# A minibinder on the loops of a DUF1540 protein

The surface this binder covered, on a DUF1540 domain-containing protein from Actinomycetes, was made of loops. Small alanine and glycine residues lay among larger nonpolar side chains, along with charged groups and backbone available for hydrogen bonding.

Target sequence: MQLPVISECAAESCAYNNDHTCHAVAITVGDLSDPVCETFMSADMEGGEPSVTGRVGACKMADCRHNTGLECHAPSITVGYERESVDCLTYAQA

Starting minibinder, 93 residues long: DRVVDLLEERFVSEATGSTFTARVYLEREDDGSVSYYVEAEDEETGESIIVELPSSKVSPSMLRPLLHFVVAYLRESGDLERLRRIVARLFDL

The predicted pose of the binder on its target:
């Protein structure tokens, strides 16, 4: 089973975001109790690989219904702004 | 063989307290082909991994975001074997 793709990212300020597509190759999700995208990079330059759509490499949100063994098993995720952070919007407490 | 493009970071994992070195790079082989690698070593235990990536799925522009992921993962987990498995899944190895 392949790792979930990031089907859309609304965080347009992220260097890896181009036209709502994440090009970071892989991201890490989770910080304490918040499903934040830890790979988010606010920069004036573009980064990543344009031919690749990012996937969830690891997720620390152990209470998410999609998480088994710190791996995400959702078909895909979306990322966007939540409060004042860039979060996985697919996070769902079990 | 020679390393053509190497990115490297040395850091302390908050999960284990160990110092790690992570490297992502490419080498040109004697026959002109290019091989891509992810390496990481726990400097305290001497445990290490190396993963060769298929050149059909990797380009030089992927090295920095890949290093960024590896460093973030090891900072939070310090788990080299799980990292090896995740990298293998990213590239369908």
């Amino acid at each position: 089973m392949q790792l979930p793709v990031i089907s859309e990212c609304a965080a347009e300020s992220c260097a890896y975001n181009n036209d709502h597509t994440c090009h970071a190759v892989a991201i890490t999700v989770g910080d304490l109790s918040d499903p934040v995208c830890e790979t988010f990079m606010s920069a004036d330059m573009e980064g990543g690989e344009p031919s690749v759509t990012g996937r969830v490499g690891a997720c620390k949100m152990a209470d998410c219904r999609h998480n088994t063994g710190l791996e995400c098993h959702a078909p895909s995720i979306t990322v966007g702004y939540e409060r004042e952070s860039v979060d996985c919007l697919t996070y769902a407490q079990a | 063989d020679r390393v053509v493009d190497l990115l490297e970071e040395r850091f302390v994992s908050e999960a284990t307290g160990s110092t790690f070195t992570a490297r992502v790079y490419l080498e040109r082989e004697d026959d002109g082909s290019v091989s891509y690698y992810v390496e990481a070593e726990d400097e305290e235990t001497g445990e290490s991994i190396i993963v060769e990536l298929p050149s059909s799925k990797v380009s030089p522009s992927m090295l920095r975001p890949l290093l960024h992921f590896v460093v973030a993962y090891l900072r939070e987990s310090g788990d080299l074997e799980r990292l090896r498995r995740i990298v293998a899944r990213l590239f369908d190895l």

At the outset, the binder's first interface helix laid Met62, Pro65, Phe69, Tyr73 and Glu76 against these loops, and a second added Arg82, Arg89 and Leu90. All structures and outcomes here were computed, with nothing measured in a lab. Each mutant carried one or two swaps in the binder and was compared with the parent, meaning the best design up to that point.

## Nonpolar contacts on the two helices

Phe69Ala cut away a ring that rested on target Ala26 and Gly57. The mutant was predicted to bind worse, and the model could not place it reliably. Such small target residues probably leave room that a large side chain can fill and a methyl group cannot.

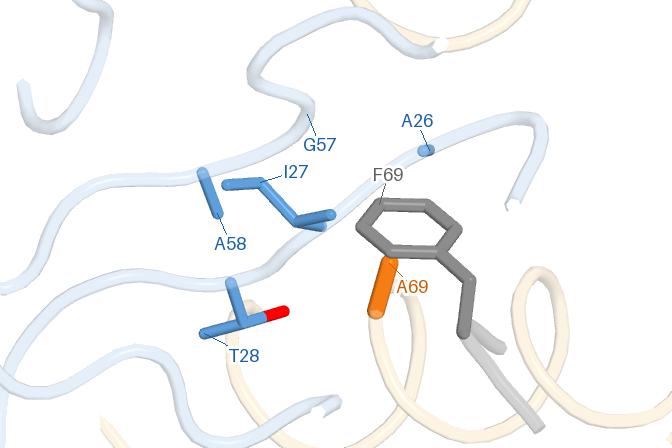
Phe69Ala, with the old side chain in gray, the new one in orange, and target residues including Ala26 and Gly57 in blue. Each close-up shows one of several predicted models, with close polar atoms joined by dashes; only those that persist from model to model count as bonds in the text.

Tyr73Leu/Leu90Val changed a residue on each helix: the tyrosine touched target Ala58, and the leucine met target Leu3, Ala26 and Arg55. Predicted affinity fell. No trustworthy bound arrangement emerged, and although both smaller side chains may have loosened the fit, neither could be blamed separately.

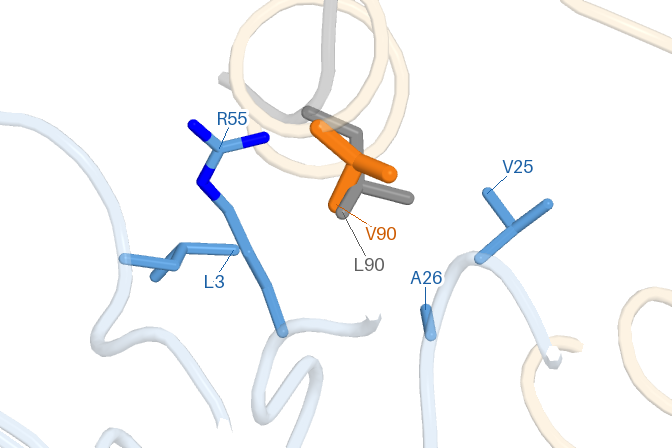
Leu90Val beside target Leu3, Val25, Ala26 and Arg55.

Pro65Ser replaced a first-helix proline lying against target Tyr16 and Ala24. The calculation favored this mutant, which became the parent. The serine leaned on target Val25 and hydrogen-bonded to its backbone, something a proline side chain cannot do. Binder His68 also reached target Tyr16, and binder Phe69 reached target Thr28, so the benefit in this setting may have included a resettling of the helix.

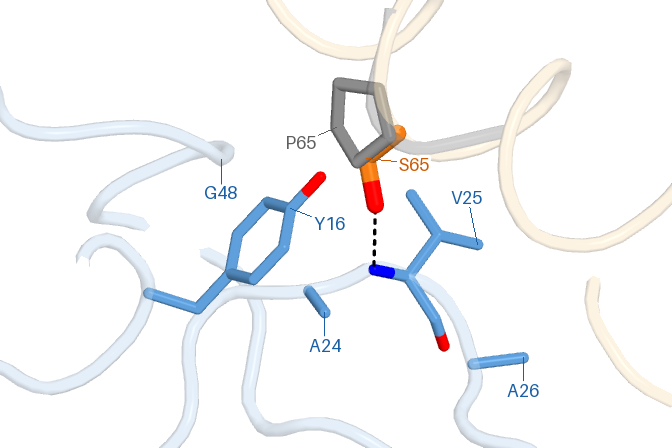
Pro65Ser with target Tyr16, Ala24 and Val25 nearby.

Met62Ser/Ile86Leu shortened a first-helix side chain spanning target Val25, Glu49 and Val52, and reshaped a second-helix one touching target Gly57. Predicted affinity rose, and both swaps were carried forward. Ser62 only grazed target Val25 and Glu49, while Leu86 lay against target Glu71. Binder Ser56 and Ser61 gained hydrogen bonds to target Ser51 and Gly48, respectively, although Ser61 let go of target Glu49 and Ser65 of target Val25. Removing the methionine's bulk may have let the neighboring binder loop settle differently, but neither swap was tested alone.

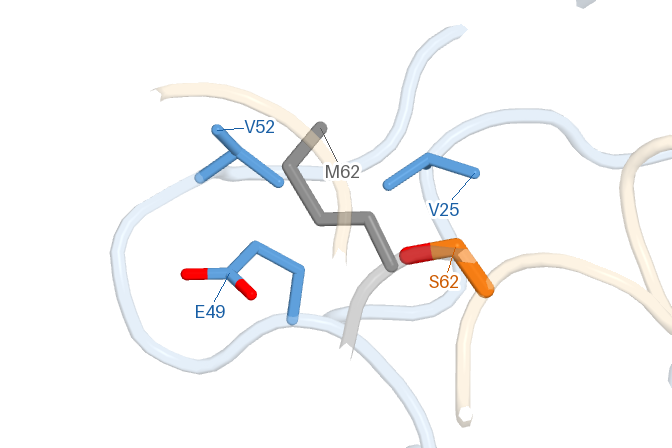
Met62Ser facing target Val25, Glu49 and Val52.

Leu90Ile moved a branch in the side chain nestled among target Leu3, Ala26 and Arg55. By the model, this mutant was less likely to bind. Isoleucine kept only Ala26, and the recently gained bonds to target Ser51 and Gly48 disappeared as others formed to target Glu49. Like the valine tried earlier, isoleucine branches next to the backbone, which may suit this spot less well than leucine's wider tip.

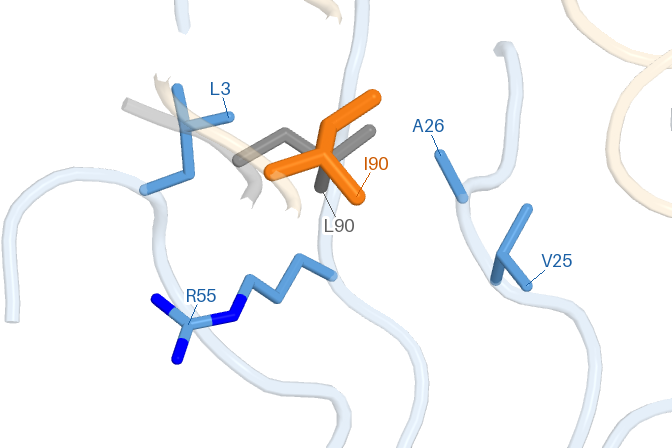
Leu90Ile among target Leu3, Val25, Ala26 and Arg55.

## Along the first helix and the loop before it

Lys57Arg/Phe69Arg put arginines in place of a loop lysine touching target Val52 and the ring covering target Ala26, Gly57 and Ala58. Predicted affinity was far lower, and the model found no convincing way to seat the binder. Burying a charge on that uncharged patch is a plausible cause, though the loop swap could have contributed.

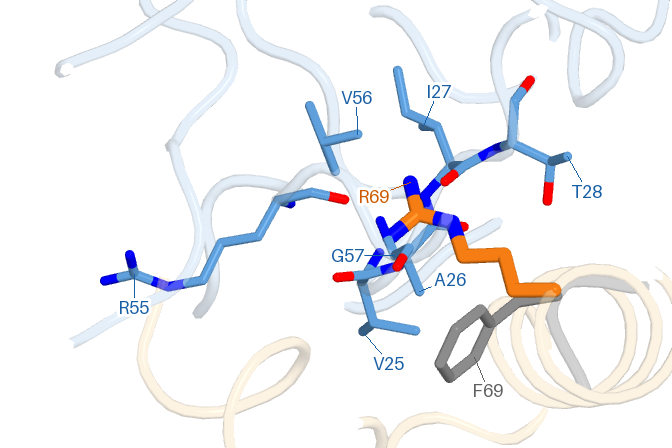
Phe69Arg laid onto the parent's pose, near target Ala26, Thr28, Arg55 and Gly57.

Ser77Asn enlarged a first-helix residue that just brushed target Leu70. The calculation strongly disfavored it. Asparagine found no consistent partner, and the binder lost its bond to target Ser51 and the contact between its His68 and target Thr28. Other polar contacts appeared, however, so the contacts did not readily explain a drop this large.

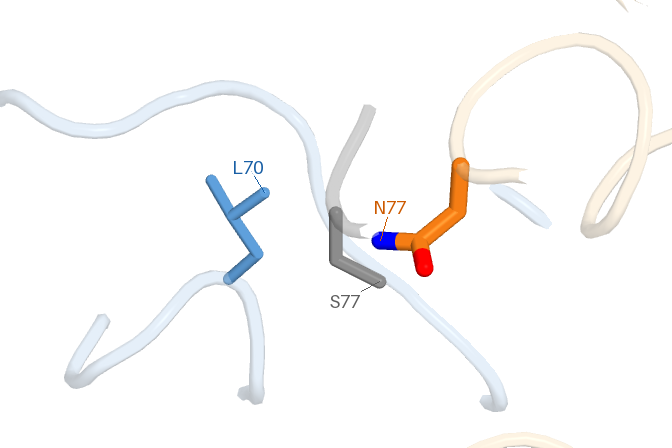
Ser77Asn next to target Leu70.

Ser62Asn/Arg64Lys altered the serine skimming target Val25 and Glu49 and an arginine resting on target Met41. Predicted affinity was about the same, so the parent stayed. Asn62 hydrogen-bonded to the target backbone at His23 and Glu49, and Lys64 kept the Met41 contact. The loss of a bond between binder Ser59 and target Glu49 may have offset the gains.

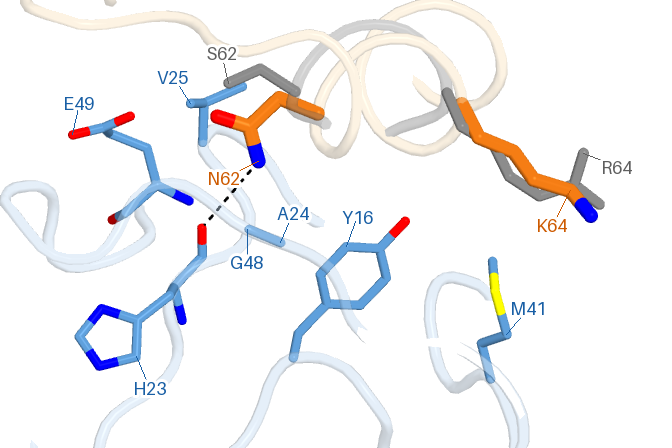
Ser62Asn/Arg64Lys with target residues including His23, Val25, Met41 and Glu49.

Tyr73Met exchanged a ring, which in this parent lay on target Leu70, for a flexible chain. The mutant was predicted to bind worse. Methionine reached both Leu70 and Ala58 of the target, but binder Ala72 came away from target Thr28. One possible cost is that a flexible side chain gives up more freedom when it is pinned in an interface.

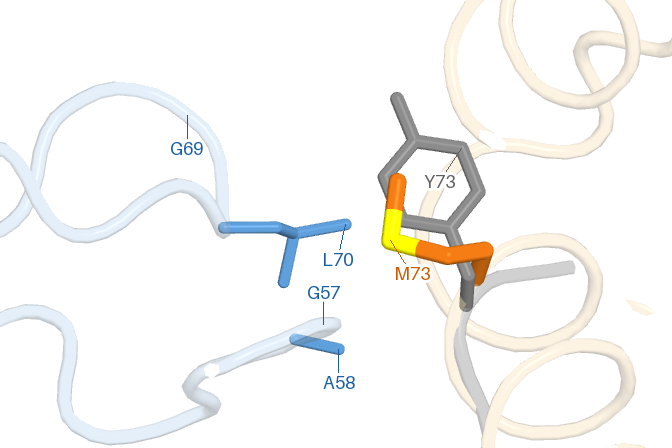
Tyr73Met near target Ala58 and Leu70.

Phe69Tyr/Tyr73Ile added a hydroxyl to the ring over target Ala26, Gly57 and Ala58, and removed the ring on target Leu70. The calculation had no clear preference, and the parent was kept. Tyr69 covered target Ala26, Thr28 and Gly57 and hydrogen-bonded to the Gly57 backbone, whereas Ile73 made only glancing contacts. A gain at one position may have balanced a loss at the other, or both swaps may have been neutral.

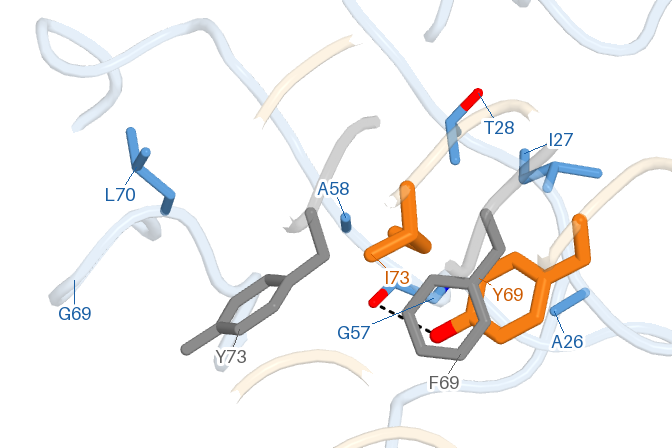
Phe69Tyr/Tyr73Ile with target Ala26, Thr28, Gly57, Ala58 and Leu70.

Ser65Asn lengthened a side chain in loose contact with target Tyr16, Ala24, Val25, Ala26 and Thr39. Predicted affinity hardly moved, and the swap was not retained. Asparagine sat against Tyr16 and Ala24 and bonded to the backbone of Val25 and Ala26. Polar groups must shed water to make such bonds, which may be why they brought no net benefit.

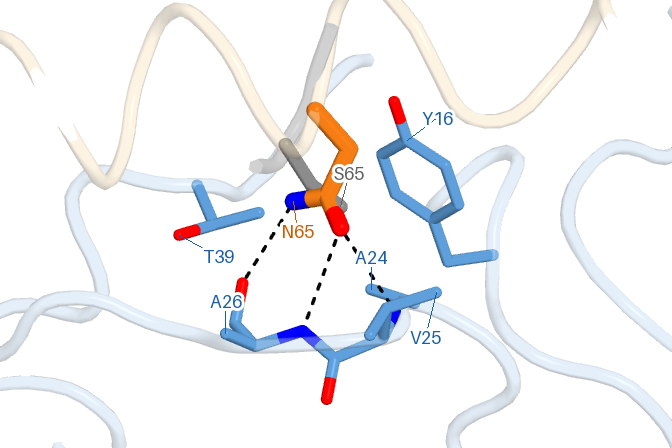
Ser65Asn amid target Tyr16, Ala24, Val25, Ala26 and Thr39.

Phe69Tyr/Glu76Phe again modified the ring on target Ala26, Gly57 and Ala58, this time along with a glutamate lying against target Lys60 and Leu70. The pair was disfavored by the calculation. Tyr69 touched Ala26 and Gly57 without its earlier hydrogen bond, and Phe76 kept both of the glutamate's neighbors. Since Tyr69 had been tolerated in another pairing, suspicion falls on the loss of a negative charge beside the lysine, although that swap was never isolated.

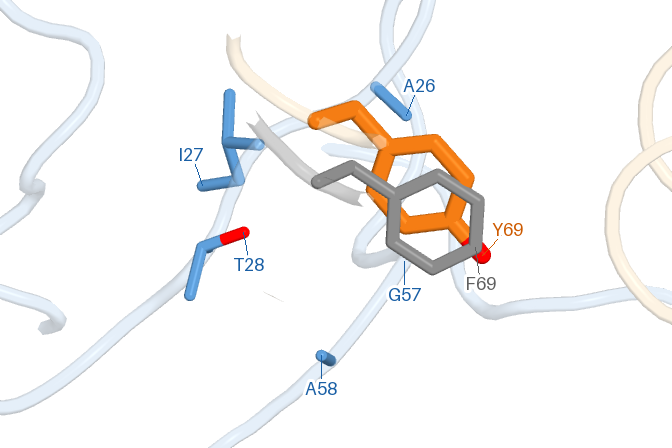
Phe69Tyr over target Ala26, Gly57 and Ala58.

Ser65Pro restored the starting residue where serine lightly touched target Tyr16, Ala24, Val25, Ala26 and Thr39. This mutant was predicted to bind far better and became the parent. Proline fitted against Tyr16, Ala24 and Thr39, binder His68 gained a hydrogen bond to target Glu38, and binder Ser59 switched its bond from target Glu49 to the Gly48 backbone.

The preference at position 65 had therefore reversed, with only Met62Ser/Ile86Leu separating the two comparisons. That pair had cost Ser65 its bond to target Val25. With the hydroxyl no longer making that bond, a rigid nonpolar ring probably made better use of the space.

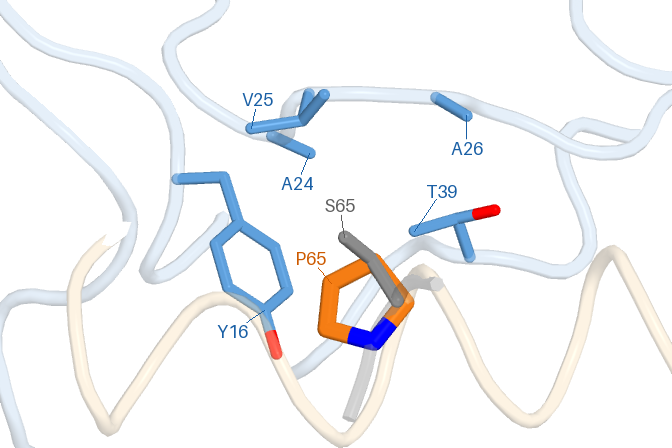
Ser65Pro beside target Tyr16, Ala24 and Thr39.

## Around target Leu70 and Glu71

Tyr73Phe/Ala88Arg took the hydroxyl off the ring on target Leu70 and replaced a second-helix alanine that had no regular target partner. Predicted affinity was higher, and both swaps passed into the parent. Phe73 still rested on Leu70, while Arg88 made no lasting contact. Phenylalanine may be easier to bury against a leucine, but the unchanged contacts did not reveal which swap helped.

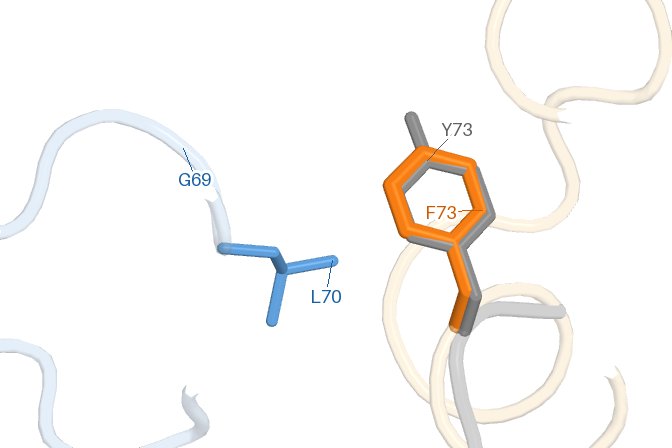
Tyr73Phe alongside target Gly69 and Leu70.

Leu86Ile returned the second-helix residue against target Glu71 to its original identity. By the model, binding was about equally likely, so leucine stayed. Isoleucine made the same contact, suggesting that either shape served here. This also hinted that Met62Ser mattered more in the earlier pair, though the surrounding sequence had since changed.

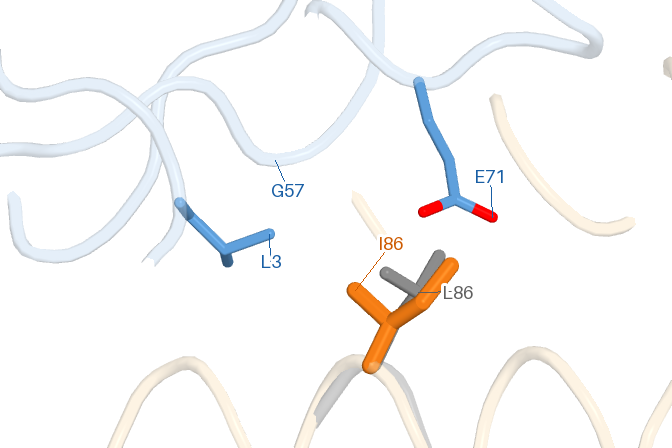
Leu86Ile with target Leu3, Gly57 and Glu71.

## The loop facing target Glu49

Val58Asp placed an acid in the binder loop, where valine had grazed target Glu49. Predicted affinity fell. Aspartate made similarly faint contact, and the backbone hydrogen bond from binder Ser56 to target Ser51 was lost. Repulsion between the two acids may have nudged the loop out of position.

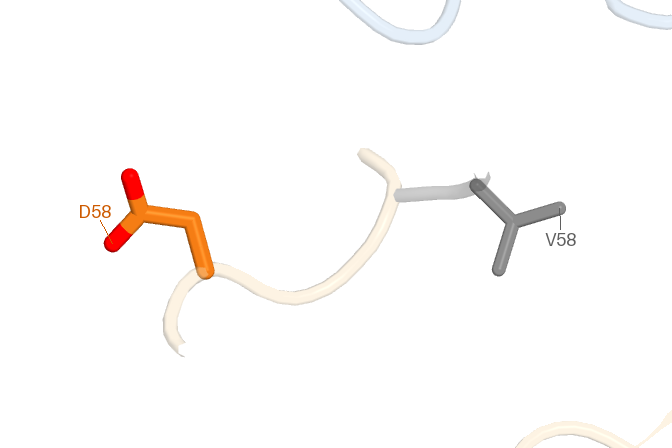
Val58Asp, with the old binder laid onto the new pose and no target residue close enough to draw.

## The interface as a whole

The best design overall carried Met62Ser/Tyr73Phe/Ile86Leu/Ala88Arg, with Pro65 removed and later restored. It was predicted to bind far better than the starting design, and its interface was modelled with confidence.

Final sequence: DRVVDLLEERFVSEATGSTFTARVYLEREDDGSVSYYVEAEDEETGESIIVELPSSKVSPSSLRPLLHFVVAFLRESGDLERLRRLVRRLFDL

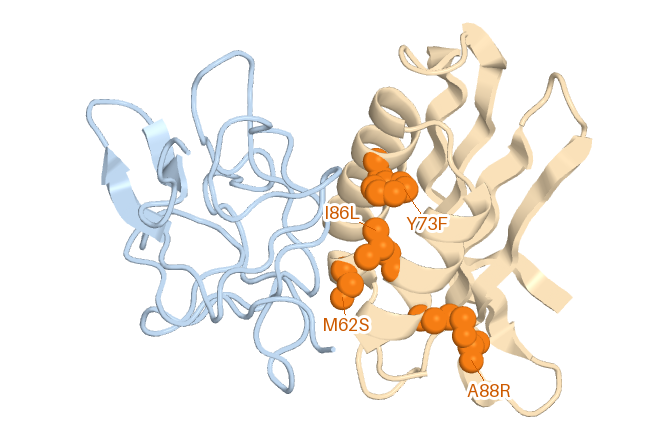
The final complex, with the target in pale blue, the binder in pale orange and side chains that differ from the start as orange spheres.

The predictions favored a binder built around nonpolar side chains of particular shapes. These were an aromatic ring at position 69 over target Ala26, Gly57 and Ala58, leucine at 90 among target Leu3, Val25, Ala26 and Arg55, and proline at 65 against target Tyr16, Ala24 and Thr39. Proline was preferred only in the background containing Ser62 and Leu86. Phenylalanine at 73 covered target Leu70 in the best design, and position 86 accepted leucine or isoleucine.

Polar contacts surrounded this core in the model. Binder Ser56 hydrogen-bonded to target Ser51, Ser59 and Ser61 to target Gly48, and His68 to target Glu38, while Arg82 and Arg89 formed salt bridges with target Glu71. The calculation also favored keeping the binder's small Ser77.

The single swaps it disfavored were alanine at 69, isoleucine at 90, methionine at 73, aspartate at 58 and especially asparagine at 77. Arginine at 69 and phenylalanine at 76 looked risky too, though each was seen only in a double mutant. Extra hydrogen bonds from asparagine at 62 or 65 came with no predicted gain, so on these loops the fit of a side chain appeared to matter more than how many bonds it could make.